Q: The target is a core-binding (CB) domain-containing protein from Bacillus, possibly just one domain of it: MIDLEYILGKAKLDLKNDITFKDMAAEWLDVYSNTDRKKISTVRVRKHEIGHLNTFFGYRKLKDITKKKMYQDAITSLKVDKKLSENTISGIHGTARMIFKRALEQDLIFVDPSVGLLICQKIRKQSKKSKMKK

The starting design is an 86-residue minibinder: MSEEEYGLELLRDLIEDVREDPERSEGAESLAQMVLDYYGDYFDEEGRRAFEAFINGEAESQEEKDEFLELLEDLYDEVERRRRRQ

The predicted pose of the binder on its target:
């Protein structure tokens, strides 16, 4: 049993050496959607967030997405060029964090390029929702 | 995938969530924000306020939901019409 898991782990690493961001994100989404009975609307949000990330990194090999500046420039482009709201960008960043964390845990990358980037939070929406739920 | 194709998929997902969710979810509100981000320039001020009300968890009556759904369907048709013109 242990020997089989070791062998499969090595083969998986070798086969994933050239994995793209798009492929990693698709694998992550499949696992995410099957964990903890996520609502369809939540999975749809993650899907569309990945769509935005794929416009910057989709065809890049995961191992080549290593610099914080590359990631930071993509986030800046979402705000400046695509004019997305801070709430939308915060969601995109959170999903990117989960994808890169999984890649790091699988030894597909050595540095998570999304670590340390600060995104505005939607504080007022949370307060309003509490108020309306009397 | 082209931007129009992405936008149509986003709209379809939001329309389906609004039709099928008797209680509004945070997912549907997030999808609505994405629609507003992507297509905000398609709306006059009245349309923008309807989206903002939905996003903020307001407009909970069935009449208000039906009006929002009609707005979404109209947007879908306009986006599809413009896509055909290229």
């Amino acid at each position: 049993m242990i020997d089989l898991e070791y062998i499969l782990g090595k083969a998986k690493l070798d086969l994933k050496n050239d994995i793209t961001f798009k492929d990693m994100a698709a694998e992550w989404l499949d696992v995410y959607s099957n964990t903890d009975r996520k609502k369809i609307s939540t999975v749809r949000v993650r899907k569309h967030e990945i769509g935005h990330l794929n416009t910057f990194f989709g065809y890049r090999k995961l191992k080549d997405i290593t610099k914080k500046k590359m990631y930071q420039d993509a986030i800046t482009s979402l705000k400046v060029d695509k004019k997305l709201s801070e709430n939308t960008i915060s969601g995109i960043h959170g999903t990117a964090r989960m994808i890169f964390k999984r890649a790091l845990e699988q030894d597909l990358i050595f540095v998570d390029p999304s670590v340390g980037l600060l995104i505005c939070q939607k504080i007022r929406k949370q307060s309003k929702k509490s108020k309306m739920k009397k | 995938m082209s931007e129009e194709e992405y936008g149509l998929e986003l709209l379809r997902d939001l329309i389906e969530d609004v039709r099928e969710d008797p209680e509004r979810s945070e997912g549907a509100e997030s999808l609505a924000q994405m629609v507003l981000d992507y297509y905000g320039d398609y709306f006059d001020e009245e349309g923008r306020r309807a989206f903002e009300a939905f996003i903020n968890g307001e407009a909970e009556s069935q009449e208000e939901k039906d009006e929002f759904l009609e707005l979404l369907e109209d947007l879908y048709d306009e986006v599809e019409r413009r896509r055909r013109r290229q």

Which part of the target are we looking at?

A: A mostly helical surface, taking in I40 to T55, K82 to T88, K128 and K131, along with K39 in a loop. All structures here are modeled, so every effect on binding is a prediction. The starting design cannot be placed on the target with confidence.

Q: The first step is Q33K, in the binder's helix 2. Is it an upgrade for binding?

A: No, it is a predicted downgrade. The edit turns a neutral amide into a positive charge, but neither version docks reliably, so contacts cannot explain the loss. The starting design remains the current lead.

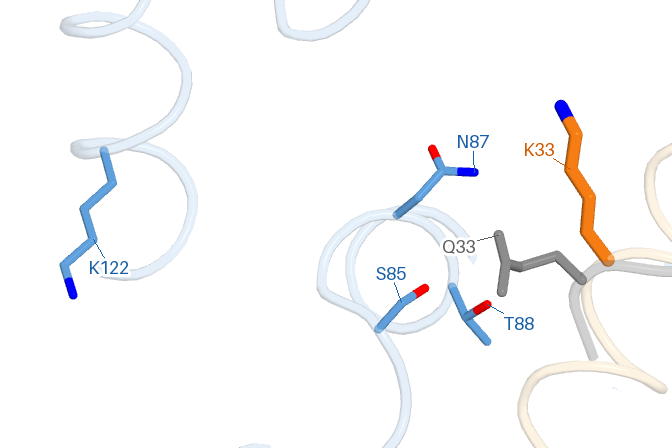
Q33K near the target's S85, N87, T88 and K122, with the old side chain gray, the new one orange and target residues blue. Dashes in these pictures mark polar contacts in a single prediction; only those that persist from model to model count as bonds in the text.

Q: Does E58Q, in a binder loop, make this a better binder?

A: No, it is predicted to be no different. It removes a negative charge at nearly constant size, and the placement stays uncertain. The edit is dropped.

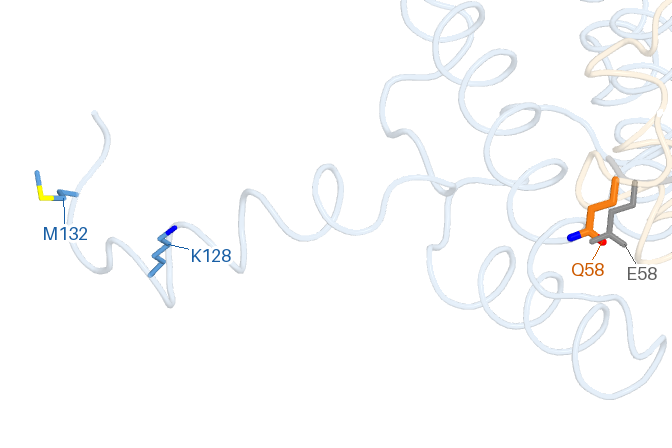
E58Q with the target's K128 and M132.

Q: What is the net effect of D37T, in helix 2?

A: A net loss in predicted binding. Threonine lacks aspartate's charge and, being branched near the backbone, tends to suit helices poorly. With no dependable pose for either design, the cause stays open. D37 stays.

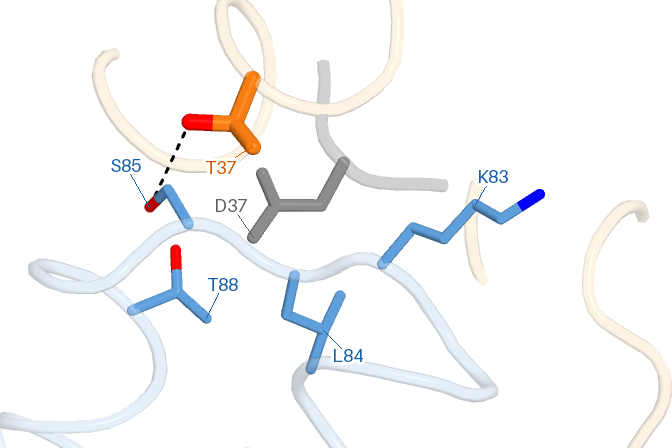
D37T with the target's K83, L84, S85 and T88.

Q: Tell me what L10V, in helix 1, does to affinity.

A: It raises predicted affinity greatly. The binder now settles into a definite pose, with V10 against the target's H48. Valine is still hydrophobic but shorter than leucine, which may let the helix sit closer to the histidine ring, though there is no reliable earlier pose to compare. This becomes the current lead.

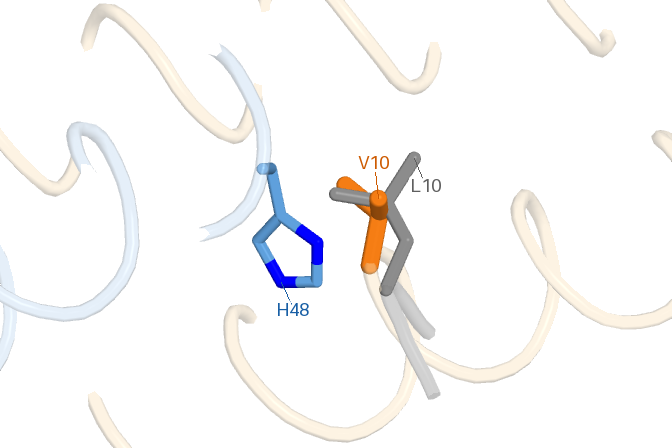
L10V with the target's H48.

Q: Can Y38M, in helix 2, be regarded as beneficial for engaging the target?

A: No, it is predicted to be highly detrimental. Y38 hydrogen-bonds to the target's H52 and lies against H52 and L84, while methionine only grazes them. Elsewhere, the binder's D17 gains a salt bridge to R44 and its L31 meets H48, but its E9 loses a bridge to K47. A flexible chain seems a poor substitute for a ring with a polar tip, and Y38 stays.

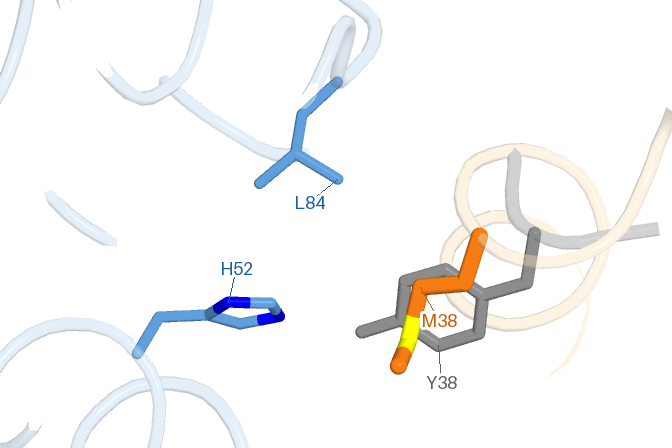
Y38M with the target's H52 and L84.

Q: After S30R, also in helix 2, does the binder bind more or less avidly?

A: Less avidly, the modeling suggests. Serine and arginine both rest against the target's V45, so the contacts do not explain the drop. A long positive side chain may be unwelcome on a surface already rich in lysine and arginine. S30 stays.

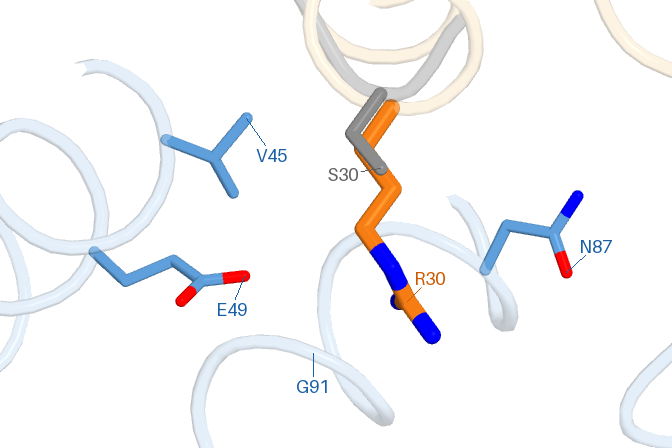
S30R with the target's V45, E49, N87 and G91.

Q: Is Y38F an upgrade over the current lead?

A: No, it is a large predicted downgrade, and the binder can no longer be placed reliably. Phenylalanine keeps the ring and removes only the hydroxyl. Since methionine lacks that group too, the likely lesson is that the hydrogen bond to the target's H52 matters and hydrophobic bulk cannot replace it. The edit is dropped.

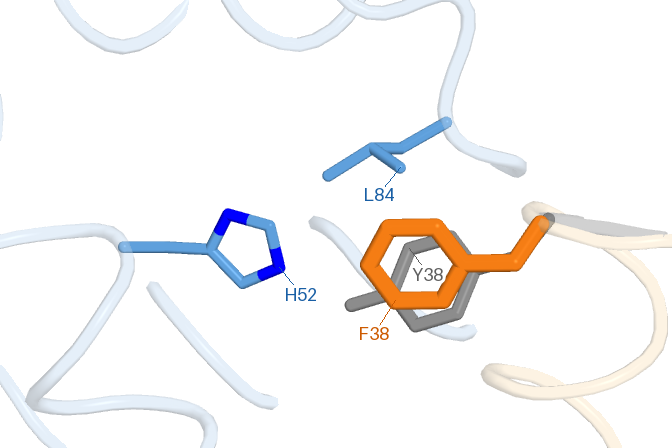
Y38F, laid onto the earlier design's pose, with the target's H52 and L84.

Q: Does Y6M, in helix 1, make this a better binder?

A: Yes, it is predicted to. Y6 lies against the target's H48 and H52 and hydrogen-bonds to the H48 backbone, whereas M6 settles against G51 and H52. Methionine may fit better over the shallow spot that glycine leaves. Salt bridges shift too: the binder's D17 gains one with R44, while its E9 and D21 lose theirs with K47 and K39. The current lead is now L10V/Y6M.

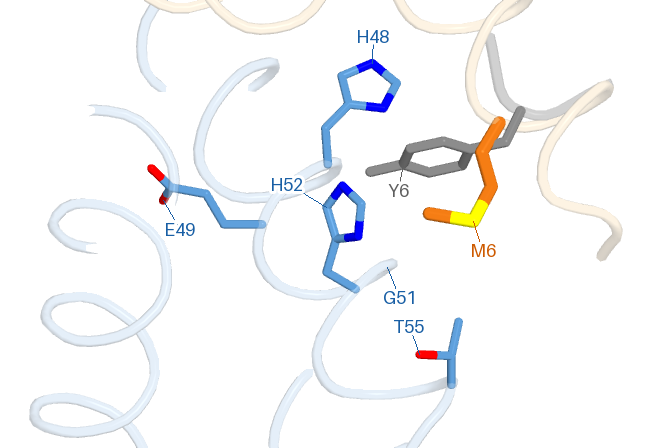
Y6M with the target's H48, E49, G51, H52 and T55.

Q: What is the net effect of adding E3Y, near the start of helix 1?

A: No net effect is predicted. E3 forms a salt bridge with the target's K82. Tyrosine gives that up, but leans on K82 and H52 and hydrogen-bonds to H52. The trade appears even, so E3 stays.

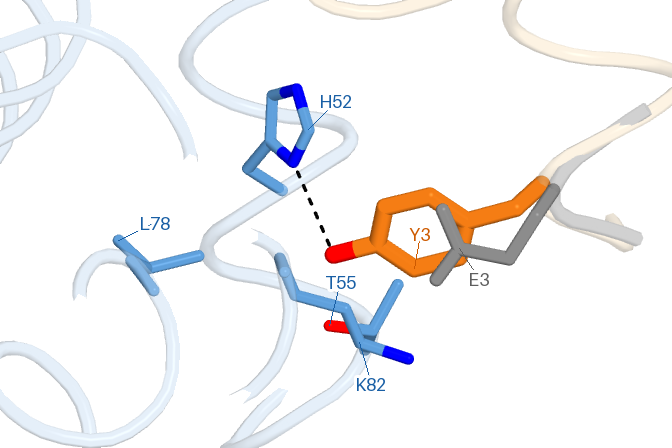
E3Y with the target's H52, T55, L78 and K82.

Q: Tell me what E9H, in helix 1, does to affinity.

A: It leaves predicted affinity about unchanged. E9 only brushes the target's K47 and H48, and histidine only brushes H48. The binder's D13 also loses its salt bridge to K47, at no evident cost. The edit is not kept.

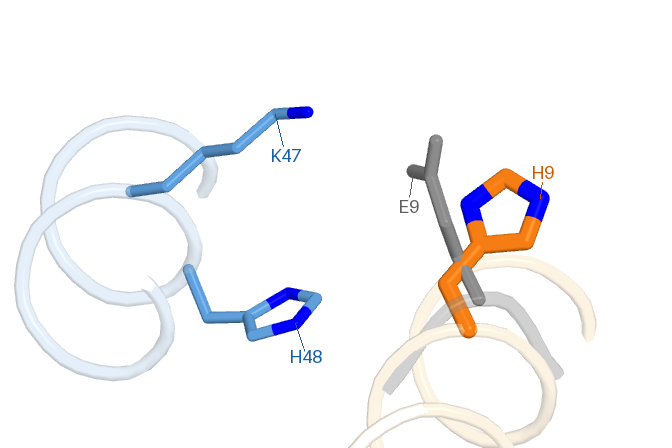
E9H with the target's K47 and H48.

Q: Can N56S, in helix 3, be regarded as beneficial?

A: No, it is predicted to be inconsequential. Neither small polar residue makes lasting contact with the target, which probably explains the indifference. N56 stays.

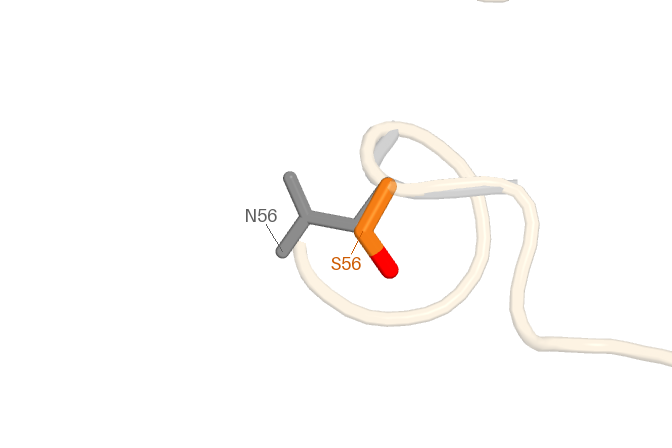
N56S, with the old binder laid onto the new pose and no target residue close enough to draw.

Q: After D37Y, does the binder bind more or less avidly?

A: Far less avidly, by prediction, and the pose becomes uncertain. In the current lead, D37 nestles against the target's L84 and S85, hydrogen-bonding to the S85 backbone and to S85 and T88. A compact carboxylate is well suited to accepting such bonds. Tyrosine probably cannot fit or reproduce them, and threonine's earlier loss is consistent with a need for aspartate. D37 stays.

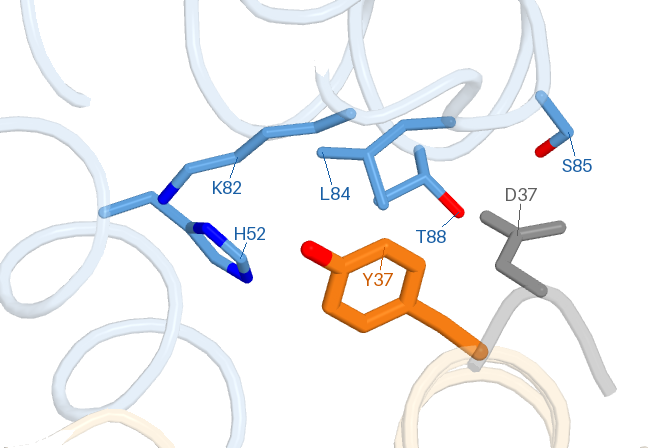
D37Y with the target's H52, K82, L84, S85 and T88.

Q: Is N56G an upgrade over the current lead?

A: No, it is a predicted sideways move. Even removing the side chain makes little difference, as expected of a position that holds no persistent contact with the target. The edit is dropped.

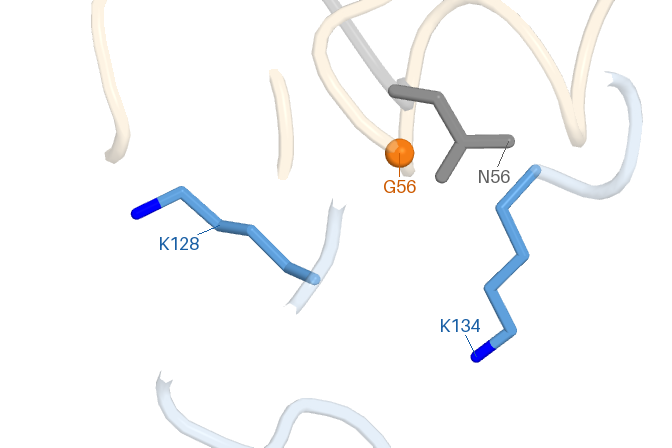
N56G with the target's K128 and K134.

Q: Does D21E, in the loop after helix 1, make this a better binder?

A: Yes, the prediction is that it does. D21 has no lasting target contact in the current lead, while glutamate, with the same charge and one more carbon, just reaches the target's I40. The binder's D17 meanwhile stops resting against S41. These small shifts do not really explain the gain. The current lead becomes L10V/Y6M/D21E.

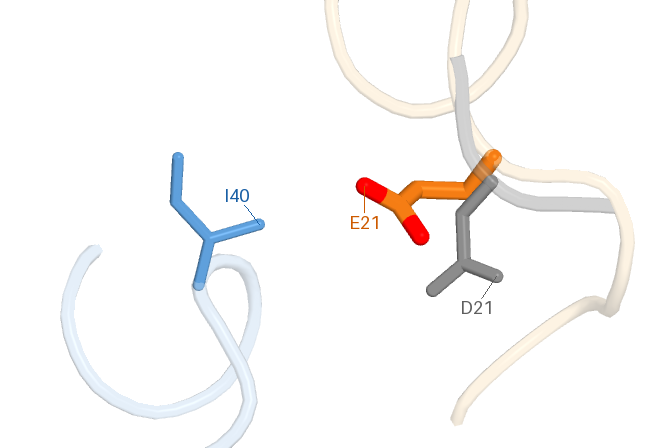
D21E with the target's I40.

Q: What is the net effect of E60K, in the loop after helix 3?

A: No net effect on predicted binding. E60 only skims the target's K131, and lysine loses even that. Tolerance of a charge reversal suggests that this pairing contributes little. E60 stays.

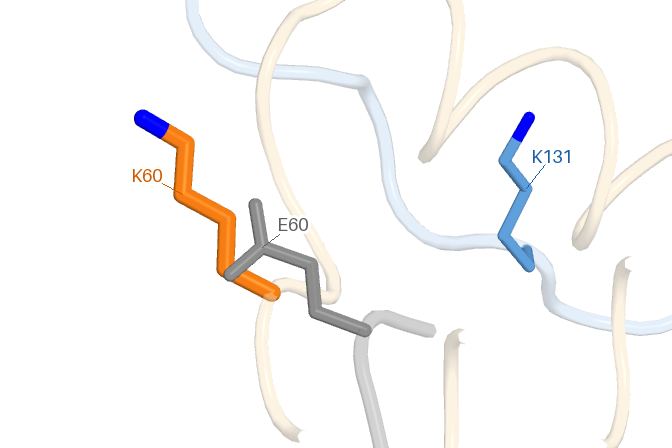
E60K with the target's K131.

Q: Tell me what E9W does to affinity.

A: It lowers predicted affinity. Tryptophan presses against the target's H48, which glutamate hardly reaches, so added contact is not automatically useful. Since the smaller histidine is tolerated here, the large ring may crowd a residue that the binder's V10 already covers. The edit is dropped.

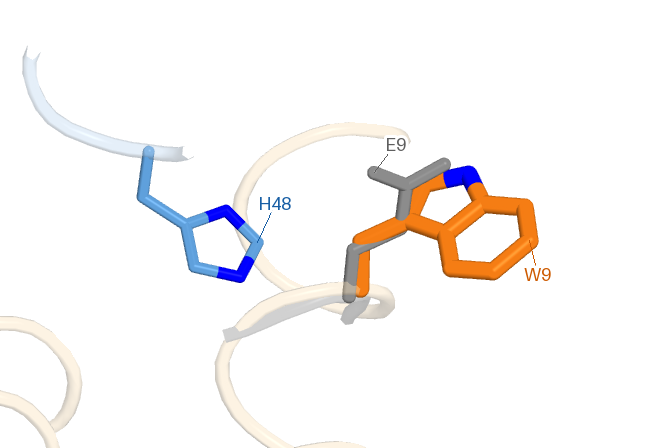
E9W with the target's H48.

Q: Can M34F, in helix 2, be regarded as beneficial?

A: No, it is predicted to be detrimental. M34 sits against the target's H48 and E49, and phenylalanine extends that contact to H52 and T88. The binder's E9 also gains a salt bridge to K47 and contact with H48, while its Q33 comes away from S85. Perhaps the rigid ring shifts helix 2 where flexible methionine adapts. M34 stays.

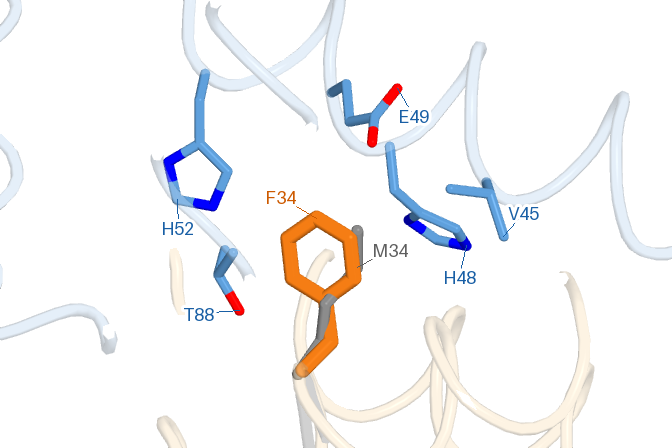
M34F with the target's V45, H48, E49, H52 and T88.

Q: After E9S, does the binder bind more or less avidly?

A: Apparently neither, as predicted binding looks unchanged. Serine, like glutamate, only grazes the target's H48. Position 9 seems to need no charge in this design, and only the bulky tryptophan carries a cost. E9 stays.

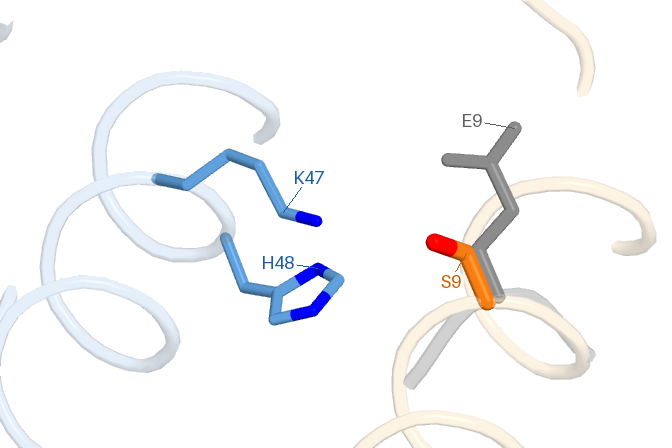
E9S with the target's K47 and H48.

Q: Is E60Q an upgrade over the current lead?

A: No, it is a predicted sideways move. The faint contact with the target's K131 disappears, as it does with lysine. Negative, neutral and positive residues all fare alike here, so the edit is not kept.

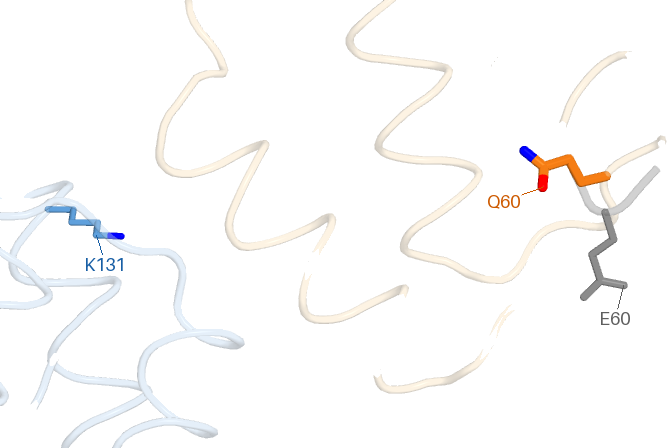
E60Q with the target's K131.

Q: Which design is best overall?

A: L10V/Y6M/D21E, which has a confidently modeled interface and is predicted to bind far better than the start. Its sequence is: MSEEEMGLEVLRDLIEDVREEPERSEGAESLAQMVLDYYGDYFDEEGRRAFEAFINGEAESQEEKDEFLELLEDLYDEVERRRRRQ

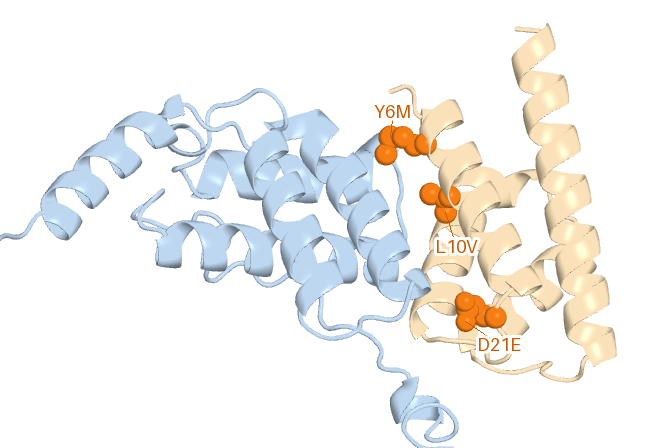
The whole final complex, with the target pale blue, the binder pale orange and the side chains that differ from the start as orange spheres.

Q: So what does this target want from a binder?

A: The predictions favor two helices meeting the target's H48 and H52 with closely fitted side chains. On helix 1, that means a small hydrophobic V10 against H48 and a flexible M6 over G51 and H52. On helix 2, it means M34 against H48 and E49, Y38 with its hydroxyl available to H52, and a compact D37 accepting hydrogen bonds from S85 and T88. Positions 10, 37 and 38 show the largest predicted effects.

Around that center, the model places the binder's acidic D13, E16 and D17 against the target's R44, with D13 also reaching K47 and H48. The binder's L31 lies against R44 and V45, its Q33 against S85 and N87, and its S25 and G57 backbone hydrogen-bond to S41 and K131 respectively. Of these contacts, none is tested directly in this pose. Glutamate is favored over aspartate at binder position 21, for unclear reasons, while positions 3, 56, 58 and 60 tolerate the edits tried.

The predictions argue against removing the Y38 hydroxyl, replacing D37, or putting tryptophan at 9, phenylalanine at 34 or arginine at 30. Lysine at 33 also fares worse, though only in the poorly placed starting design. Across this site, they favor a close fit and well-placed hydrogen bonds over added bulk.